The target is a bacterial cupin domain-containing protein, possibly just one domain of it. The site lies mostly on β-strands and mixes aliphatic and aromatic side chains with charged ones.

Target sequence: SDGIEMKYLWDAETFLLRCQPGAIIPPHGHDLTEHLIVVSGDLLIDDMAFAVGDYHTMPPGTRHDNARTRGGCILFVQSRA

The starting design, a helical minibinder of 79 residues: MEESEEEIRAKARALLSADDEDFDDLDELIRGNIRVLVYILKKALKRMKKNGASEQHIKFLEDFIDVLEEQVEEEEEEQ

Here is the predicted structure of the unmutated complex.
């Protein structure tokens, strides 16, 4: 996606995202629980704001249509059962 | 083999202070330091409980921390 770079860590379900200022993280659905940590910057999901060190989780079968960053961010993401 | 709590805290600060230029080095930091992630998540858990996060979100985070702690223990047993 424009302004989003991914690096896989120890498996295909664990990765870092680097998002440029103003990037919109595409909506997606998933069958696994998604665990997210804001490593750097800011993240807005719907009306919720997350700062450095914050954790967010998405249960299976859910999606966010409205995830973006204002100033850019680095995110750690892991999906698991 | 075991890092001190002070070393883990220092690495957590470094990780959370990373900027765009550090991105290429972050994978190595995280791969070698799952305890750093556990530390960060435990601090986030405390904030979530204080701020009234739902019991379900707290449960998901607690389970995630348990999984990561098990991964740390398995790696230490293999060394």
């Amino acid at each position: 996606s424009d302004g989003i770079e991914m690096k896989y860590l120890w498996d295909a379900e664990t990765f870092l995202l680097r998002c440029q200022p103003g990037a919109i993280i595409p909506p997606h659905g998933h069958d696994l629980t998604e665990h997210l940590i804001v490593v750097s910057g800011d993240l807005l999901i719907d009306d919720m704001a997350f700062a450095v060190g914050d954790y967010h989780t998405m249960p299976p079968g859910t999606r966010h249509d409205n995830a973006r960053t204002r100033g850019g961010c680095i995110l750690f993401v892991q999906s698991r059962a | 083999m075991e890092e001190s709590e002070e070393e883990i805290r220092a690495k957590a600060r470094a990780l959370l202070s990373a900027d765009d230029e550090d991105f290429d080095d972050l994978d190595e930091l995280i791969r070698g330091n799952i305890r750093v992630l556990v530390y960060i998540l435990k601090k986030a858990l405390k904030r979530m409980k204080k701020n009234g996060a739902s019991e379900q979100h707290i449960k998901f985070l607690e389970d995630f921390i348990d999984v990561l702690e098990e991964q740390v223990e398995e790696e230490e047993e293999e060394q």

All structures here are computed, and every verdict on binding is a prediction from a modelled interface, not a measurement. Each mutant is made from the incumbent, meaning the best design so far. Residues belong to the binder unless marked as the target's.

The first mutant combines M48L, N51R and F60G. M48 in helix 3 rests on target Y55, F60 in helix 4 covers target T33, T57 and P59, and N51 has no stable partner. It comes out behind in the prediction. L48 and G60 only graze the target, while L16 and L41 also lose packing. Thinner coverage may be the cost, but no single change can be blamed.

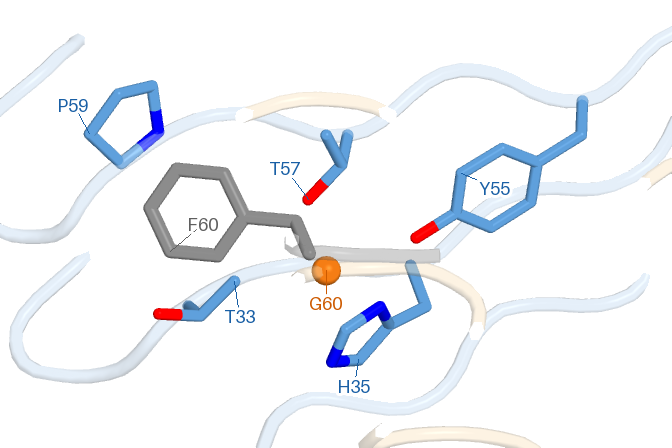
F60G beside target T33, H35, Y55, T57 and P59, with the old side chain gray, the new residue orange and the target's residues blue. Only one of the repeated predictions is pictured each time, with dashes for its possible hydrogen bonds; the text counts only contacts that most of the models share.

Next come L37I, H57Q and V67T. L37 in helix 3 meets target F76, while H57 and V67 in helix 4 touch target T57 and R80, respectively. The prediction puts this mutant ahead, making it the incumbent. I37 keeps the contact with target F76, Q57 and T67 largely disengage, and I30 and F64 gain packing on target L9 and F76, respectively. The hydrophobic face may simply sit better.

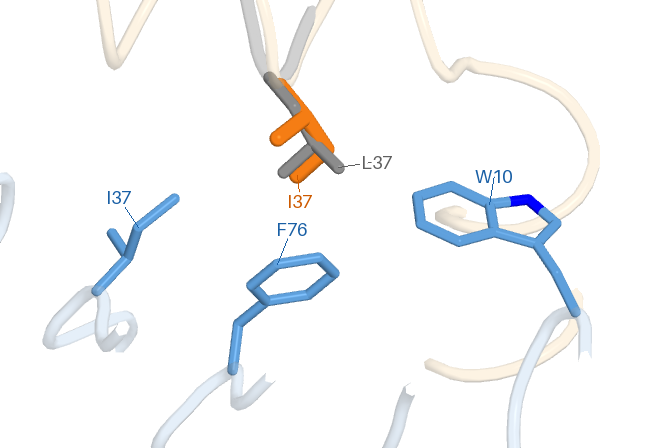
Binder change L37I with target W10, I37 and F76.

F23Y, D27G and L68I mainly concern helix 2. F23 nestles among target E5, K7, L16, L17, R18 and I74, D27 forms a salt bridge with target K7, and L68 in helix 4 skims target W10 and Q78. This one falls behind. Y23 hydrogen-bonds to the target backbone and I68 stays marginal, but G27 gives up the bridge and most of its packing. A hydroxyl may fit poorly here, or glycine may loosen the helix.

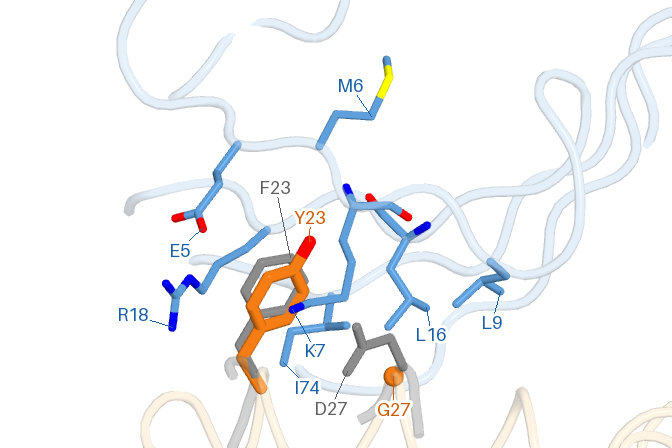
F23Y and D27G near target E5, K7, L16, R18 and I74.

Another mutant carries D20L, I30L and L41R. Loop residue D20 holds target R18 by a salt bridge and a backbone hydrogen bond, I30 lies against target L9, W10, L16 and F76, and L41 against target I37 and Y55. It lands far behind, with no reliable placement on the target and so no contacts to interpret. Putting arginine's charge on a hydrophobic patch is one plausible cause.

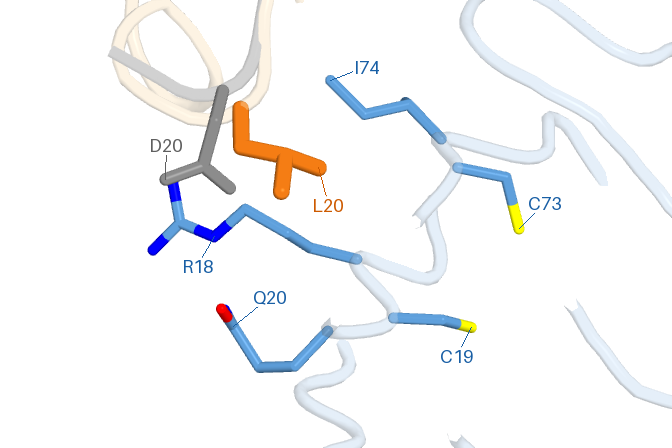
D20L with target R18, C19, Q20, C73 and I74.

R31M, F60V and F64S replace an arginine that hydrogen-bonds to the backbone of target Y8 and L9, plus both phenylalanines of helix 4. F60 covers target T33, T57 and P59, and F64 covers target H35, F76 and Q78. The result is far behind in the prediction. The binder docks differently, with M31 now against target K7, L16 and R18. Removing polar anchoring and aromatic bulk together probably undermines the original arrangement.

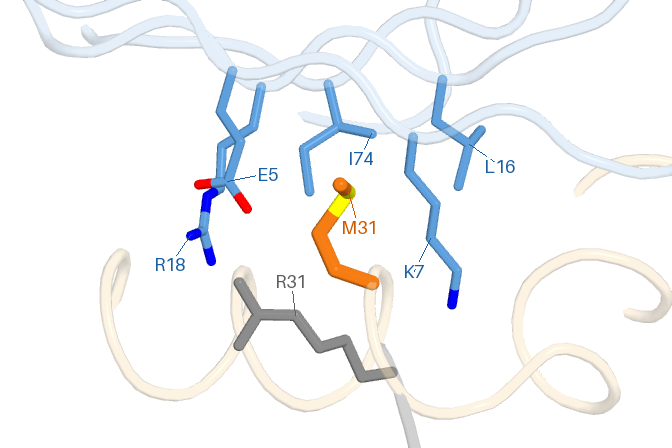
R31M near target K7, L16 and R18, with the old binder laid onto the new pose.

I34K is paired with F60G. I34 in helix 3 leans on target W10, and F60 still spans target T33, T57 and P59. The pair comes out ahead and is kept. K34 stays on target W10, as lysine's long hydrocarbon stem allows, and I37 joins it. G60 makes a backbone hydrogen bond to target Y55, Q56 reaches target P59, and Q57 hydrogen-bonds to target H56. Losing the ring may let helix 4 settle closer, though the first mutant shows that F60G guarantees no gain.

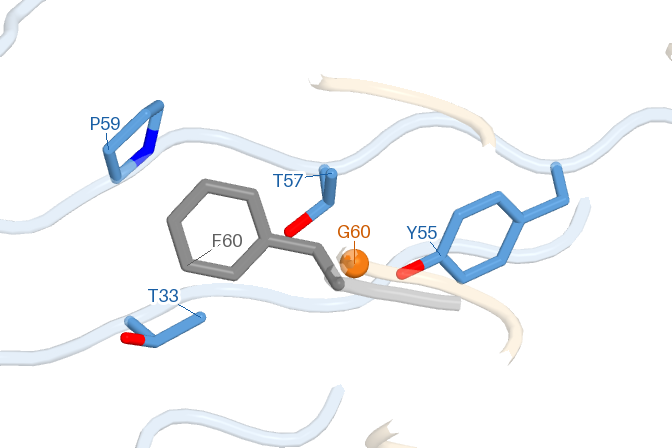
F60G with target T33, Y55, T57 and P59.

L16E, K34E and Q57D each introduce an acid. L16 in helix 1 touches target V39, V52 and G53, K34 touches target W10, and Q57 hydrogen-bonds to target H56 and T57. The mutant trails far behind, and the model finds no convincing way to dock it. Burying a carboxylate against valines is likely costly, although the other changes could matter as much.

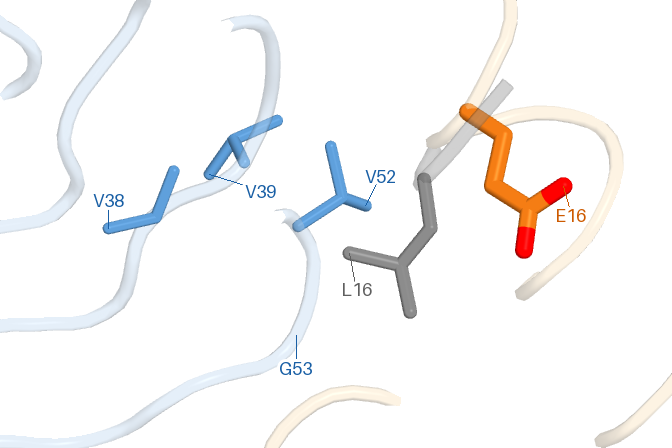
L16E near target V38, V39, V52 and G53, with the mutant laid onto the incumbent's pose.

In L15I, K34E and I40L, the outgoing L15 contacts target V39, K34 contacts target W10, and I40 brushes target I37 and G53. The prediction leaves it far behind. I15 and E34 keep their partners, but L40 disengages, and L16, I30 and L41 each lose some packing. Glutamate may suit the electron-rich tryptophan ring less well than lysine, which would also fit the previous mutant.

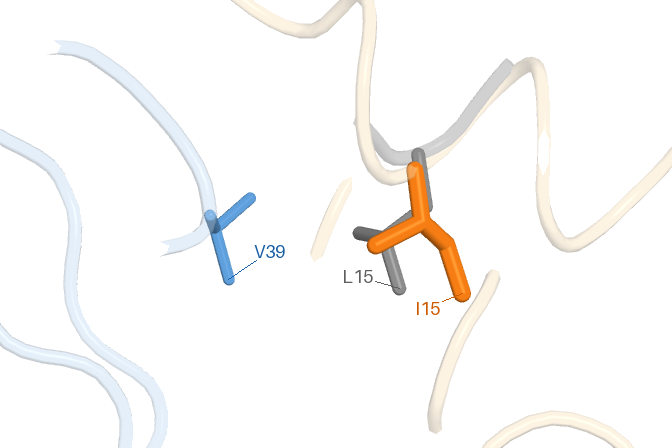
L15I beside target V39.

F23S, L26P and D27V all fall in helix 2, where F23 fills its broad niche, L26 touches target I74 and D27 pairs with target K7. This mutant comes out far behind. S23 makes no lasting contact, P26 shifts to target L16, V27 lies on target K7 and L9, and D20 lets go of target R18. The missing ring and a helix-disrupting proline are both likely contributors.

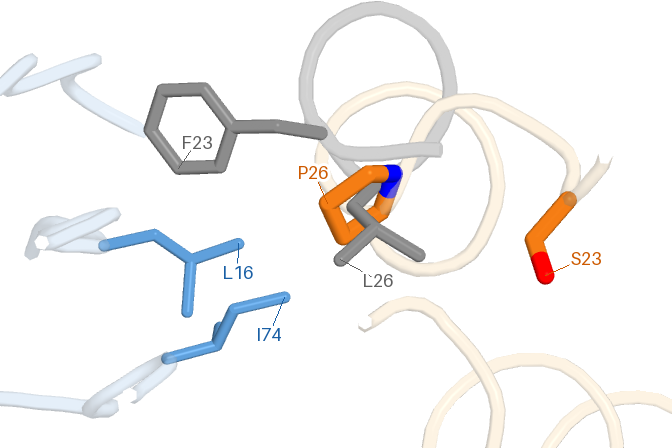
F23S and L26P near target L16 and I74, with the old binder laid onto the new pose.

Now take D20Q, F23A and R47A. D20 and F23 both engage target R18, with F23 also reaching across to target K7 and I74. R47 in helix 3 forms a salt bridge with target D54 and hydrogen-bonds to the backbone of target G53. The mutant ends up far behind, without a trustworthy docked structure. Trimming anchors in separate parts of the interface may leave too little to orient the binder.

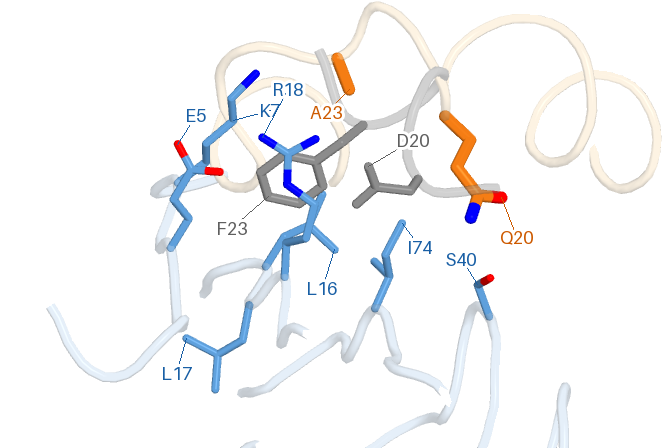
F23A and D20Q near target K7, L16, R18 and I74, with the mutant laid onto the incumbent's pose.

D25G, D27A and M48L follow. D25 has no regular target contact, D27 pairs with target K7, and M48 rests on target Y55. The mutant moves ahead in the prediction and becomes the incumbent. A27 still touches target K7, while G25 stays clear and L48 only grazes target Y55. New packing joins D20 to target I74, D24 to target K7 and I40 to target I37. That may outweigh the salt bridges lost at positions 20 and 27.

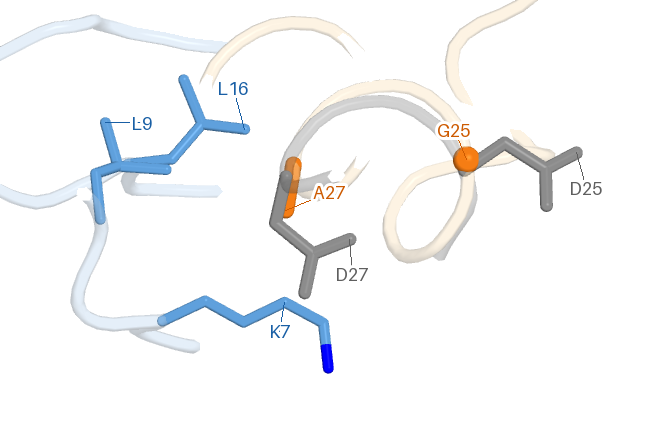
D27A and D25G with target K7, L9 and L16.

With S17A, D20V and I30L, the replaced residues are an uninvolved serine, an aspartate touching target R18 and I74, and an isoleucine set among target L9, W10, L16 and F76. The prediction places it behind. V20 keeps target I74 but loses the backbone hydrogen bond, and L30 reaches only the target's leucines. Isoleucine's branching may fit the aromatic pair better, though the loop change confounds this.

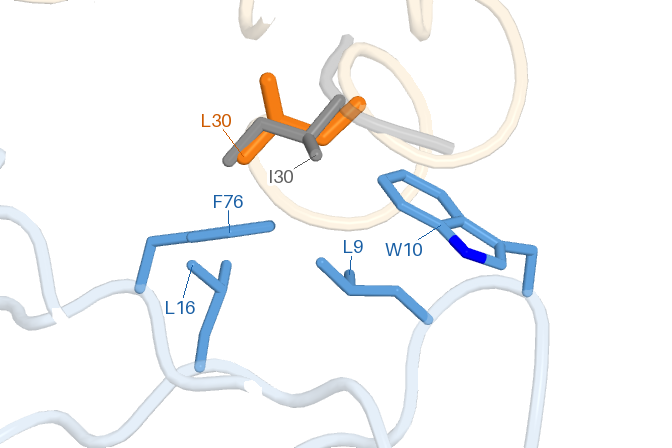
I30L among target L9, W10, L16 and F76.

A18N, I37Y and I40L alter a loop alanine that skims target S40 and two helix 3 isoleucines, I37 on target W10 and F76 and I40 on target I37. It comes out far behind. N18 gains a backbone hydrogen bond to target S40, and Y37 spreads widely and hydrogen-bonds to target Q78. However, L40 loosens, F64 leaves target F76 and L68 leaves target W10, so the tyrosine may crowd out its neighbours.

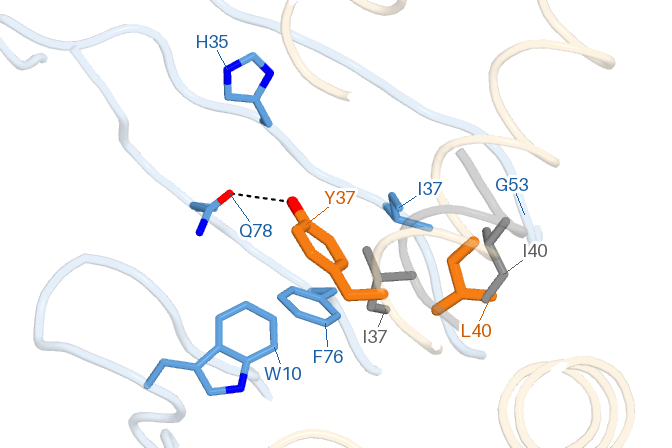
Binder changes I37Y and I40L with target W10, I37, F76 and Q78.

A27E, L48I and Q57D act where A27 touches target K7, L48 grazes target Y55, and Q57 hydrogen-bonds to target H56 and T57. The mutant drops far behind in the prediction. E27 restores a salt bridge to target K7 and I48 sits against target Y55, but D57 merely rests on target T57. The lost glutamine hydrogen bonds may matter, as may reduced packing by I30 and I37.

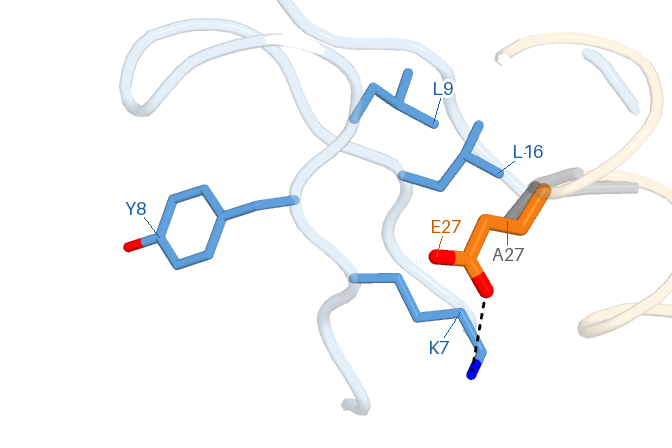
A27E with target K7, Y8, L9 and L16.

M1G, L15V and D19P lie toward the N-terminus. Of the old residues, only L15 consistently touches the target, at its V39. This set comes out ahead and is carried forward. G1 and P19 remain off the interface and V15 withdraws, while L26 gains target L16 and V39. Valine may make room for L26, or proline may steady the loop; the contacts do not settle which.

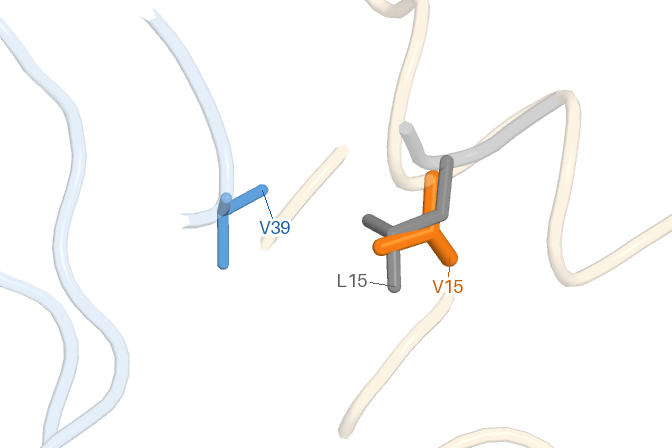
L15V beside target V39.

L16Q, D20Y and K34R replace the leucine on target V39, V52 and G53, the aspartate with a backbone hydrogen bond to target R18, and the lysine on target W10. The prediction has it far behind. Y20 adds packing and hydrogen bonds at target C19 and Q20, and R34 stays on the tryptophan. Yet Q16 retains only target V52, L26 loses target V39, and I30 loses target F76. The new loop contacts apparently cannot repay the lost hydrophobic packing.

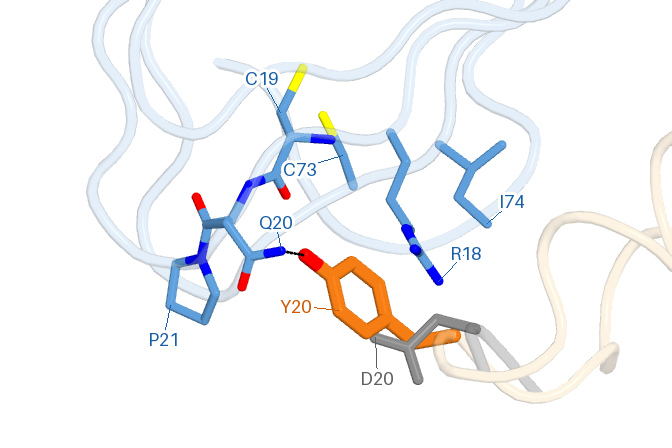
D20Y with target R18, C19, Q20 and P21.

K34I and Q57E restore the original isoleucine against target W10 and swap the amide that hydrogen-bonds to target H56 and T57 for an acid. The mutant comes out far behind. I34 still touches target W10, but E57 hardly engages, and I30 loses its backbone hydrogen bond. Unlike glutamine, a carboxylate cannot donate a hydrogen bond, which could also explain the Q57D results, though K34I may contribute.

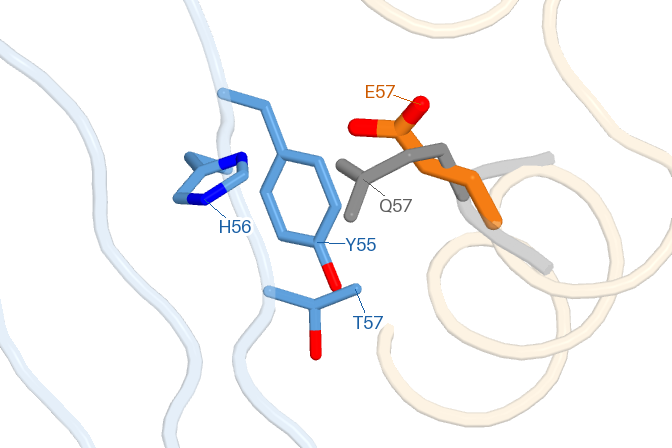
Q57E with target Y55, H56 and T57.

The best design overall is the incumbent produced by M1G, L15V and D19P, which also inherits D25G, D27A, I34K, L37I, M48L, H57Q, F60G and V67T. It comes out far ahead of the start in the prediction, with a confidently modelled interface.

Its sequence: GEESEEEIRAKARAVLSAPDEDFDGLAELIRGNKRVIVYILKKALKRLKKNGASEQQIKGLEDFIDTLEEQVEEEEEEQ

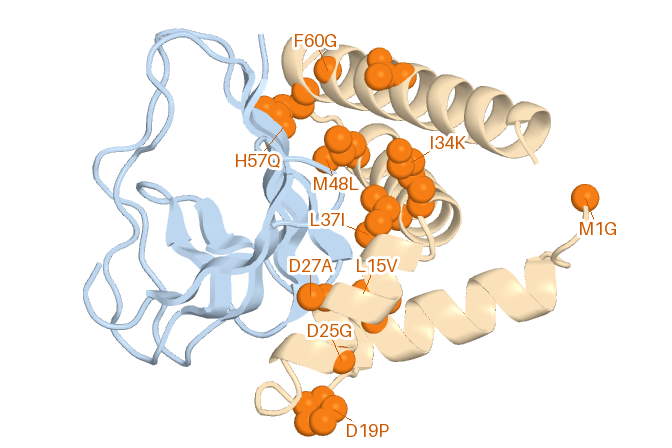
The whole final complex, with the target pale blue, the binder pale orange and side chains that differ from the start as orange spheres.

Since changes always came in groups, preferences at single positions are inferences. The predictions favor a closely fitted hydrophobic face: phenylalanine at 23 between target K7 and I74, leucines at 16 and 26 around target V39, and isoleucines at 30 and 37 by target W10 and F76. I40, L41, L61 and F64 extend that face over target I37, Y55 and H35. Around it, they favor lysine at 34 against target W10 and glutamine at 57 by target H56 and T57, and they retain D24 and R47 opposite target K7 and D54, along with the backbone hydrogen bonds involving D20 and R31. Small residues can serve at 15, 27 and 60.

The predictions disfavor mutants with acids at 34 or 57, polar or charged residues at 16 or 41, small residues at 23, tyrosine at 37, proline at 26, or a replacement for D20. An added salt bridge or hydrogen bond does not appear to pay when packing around target W10 and F76 is lost along the way.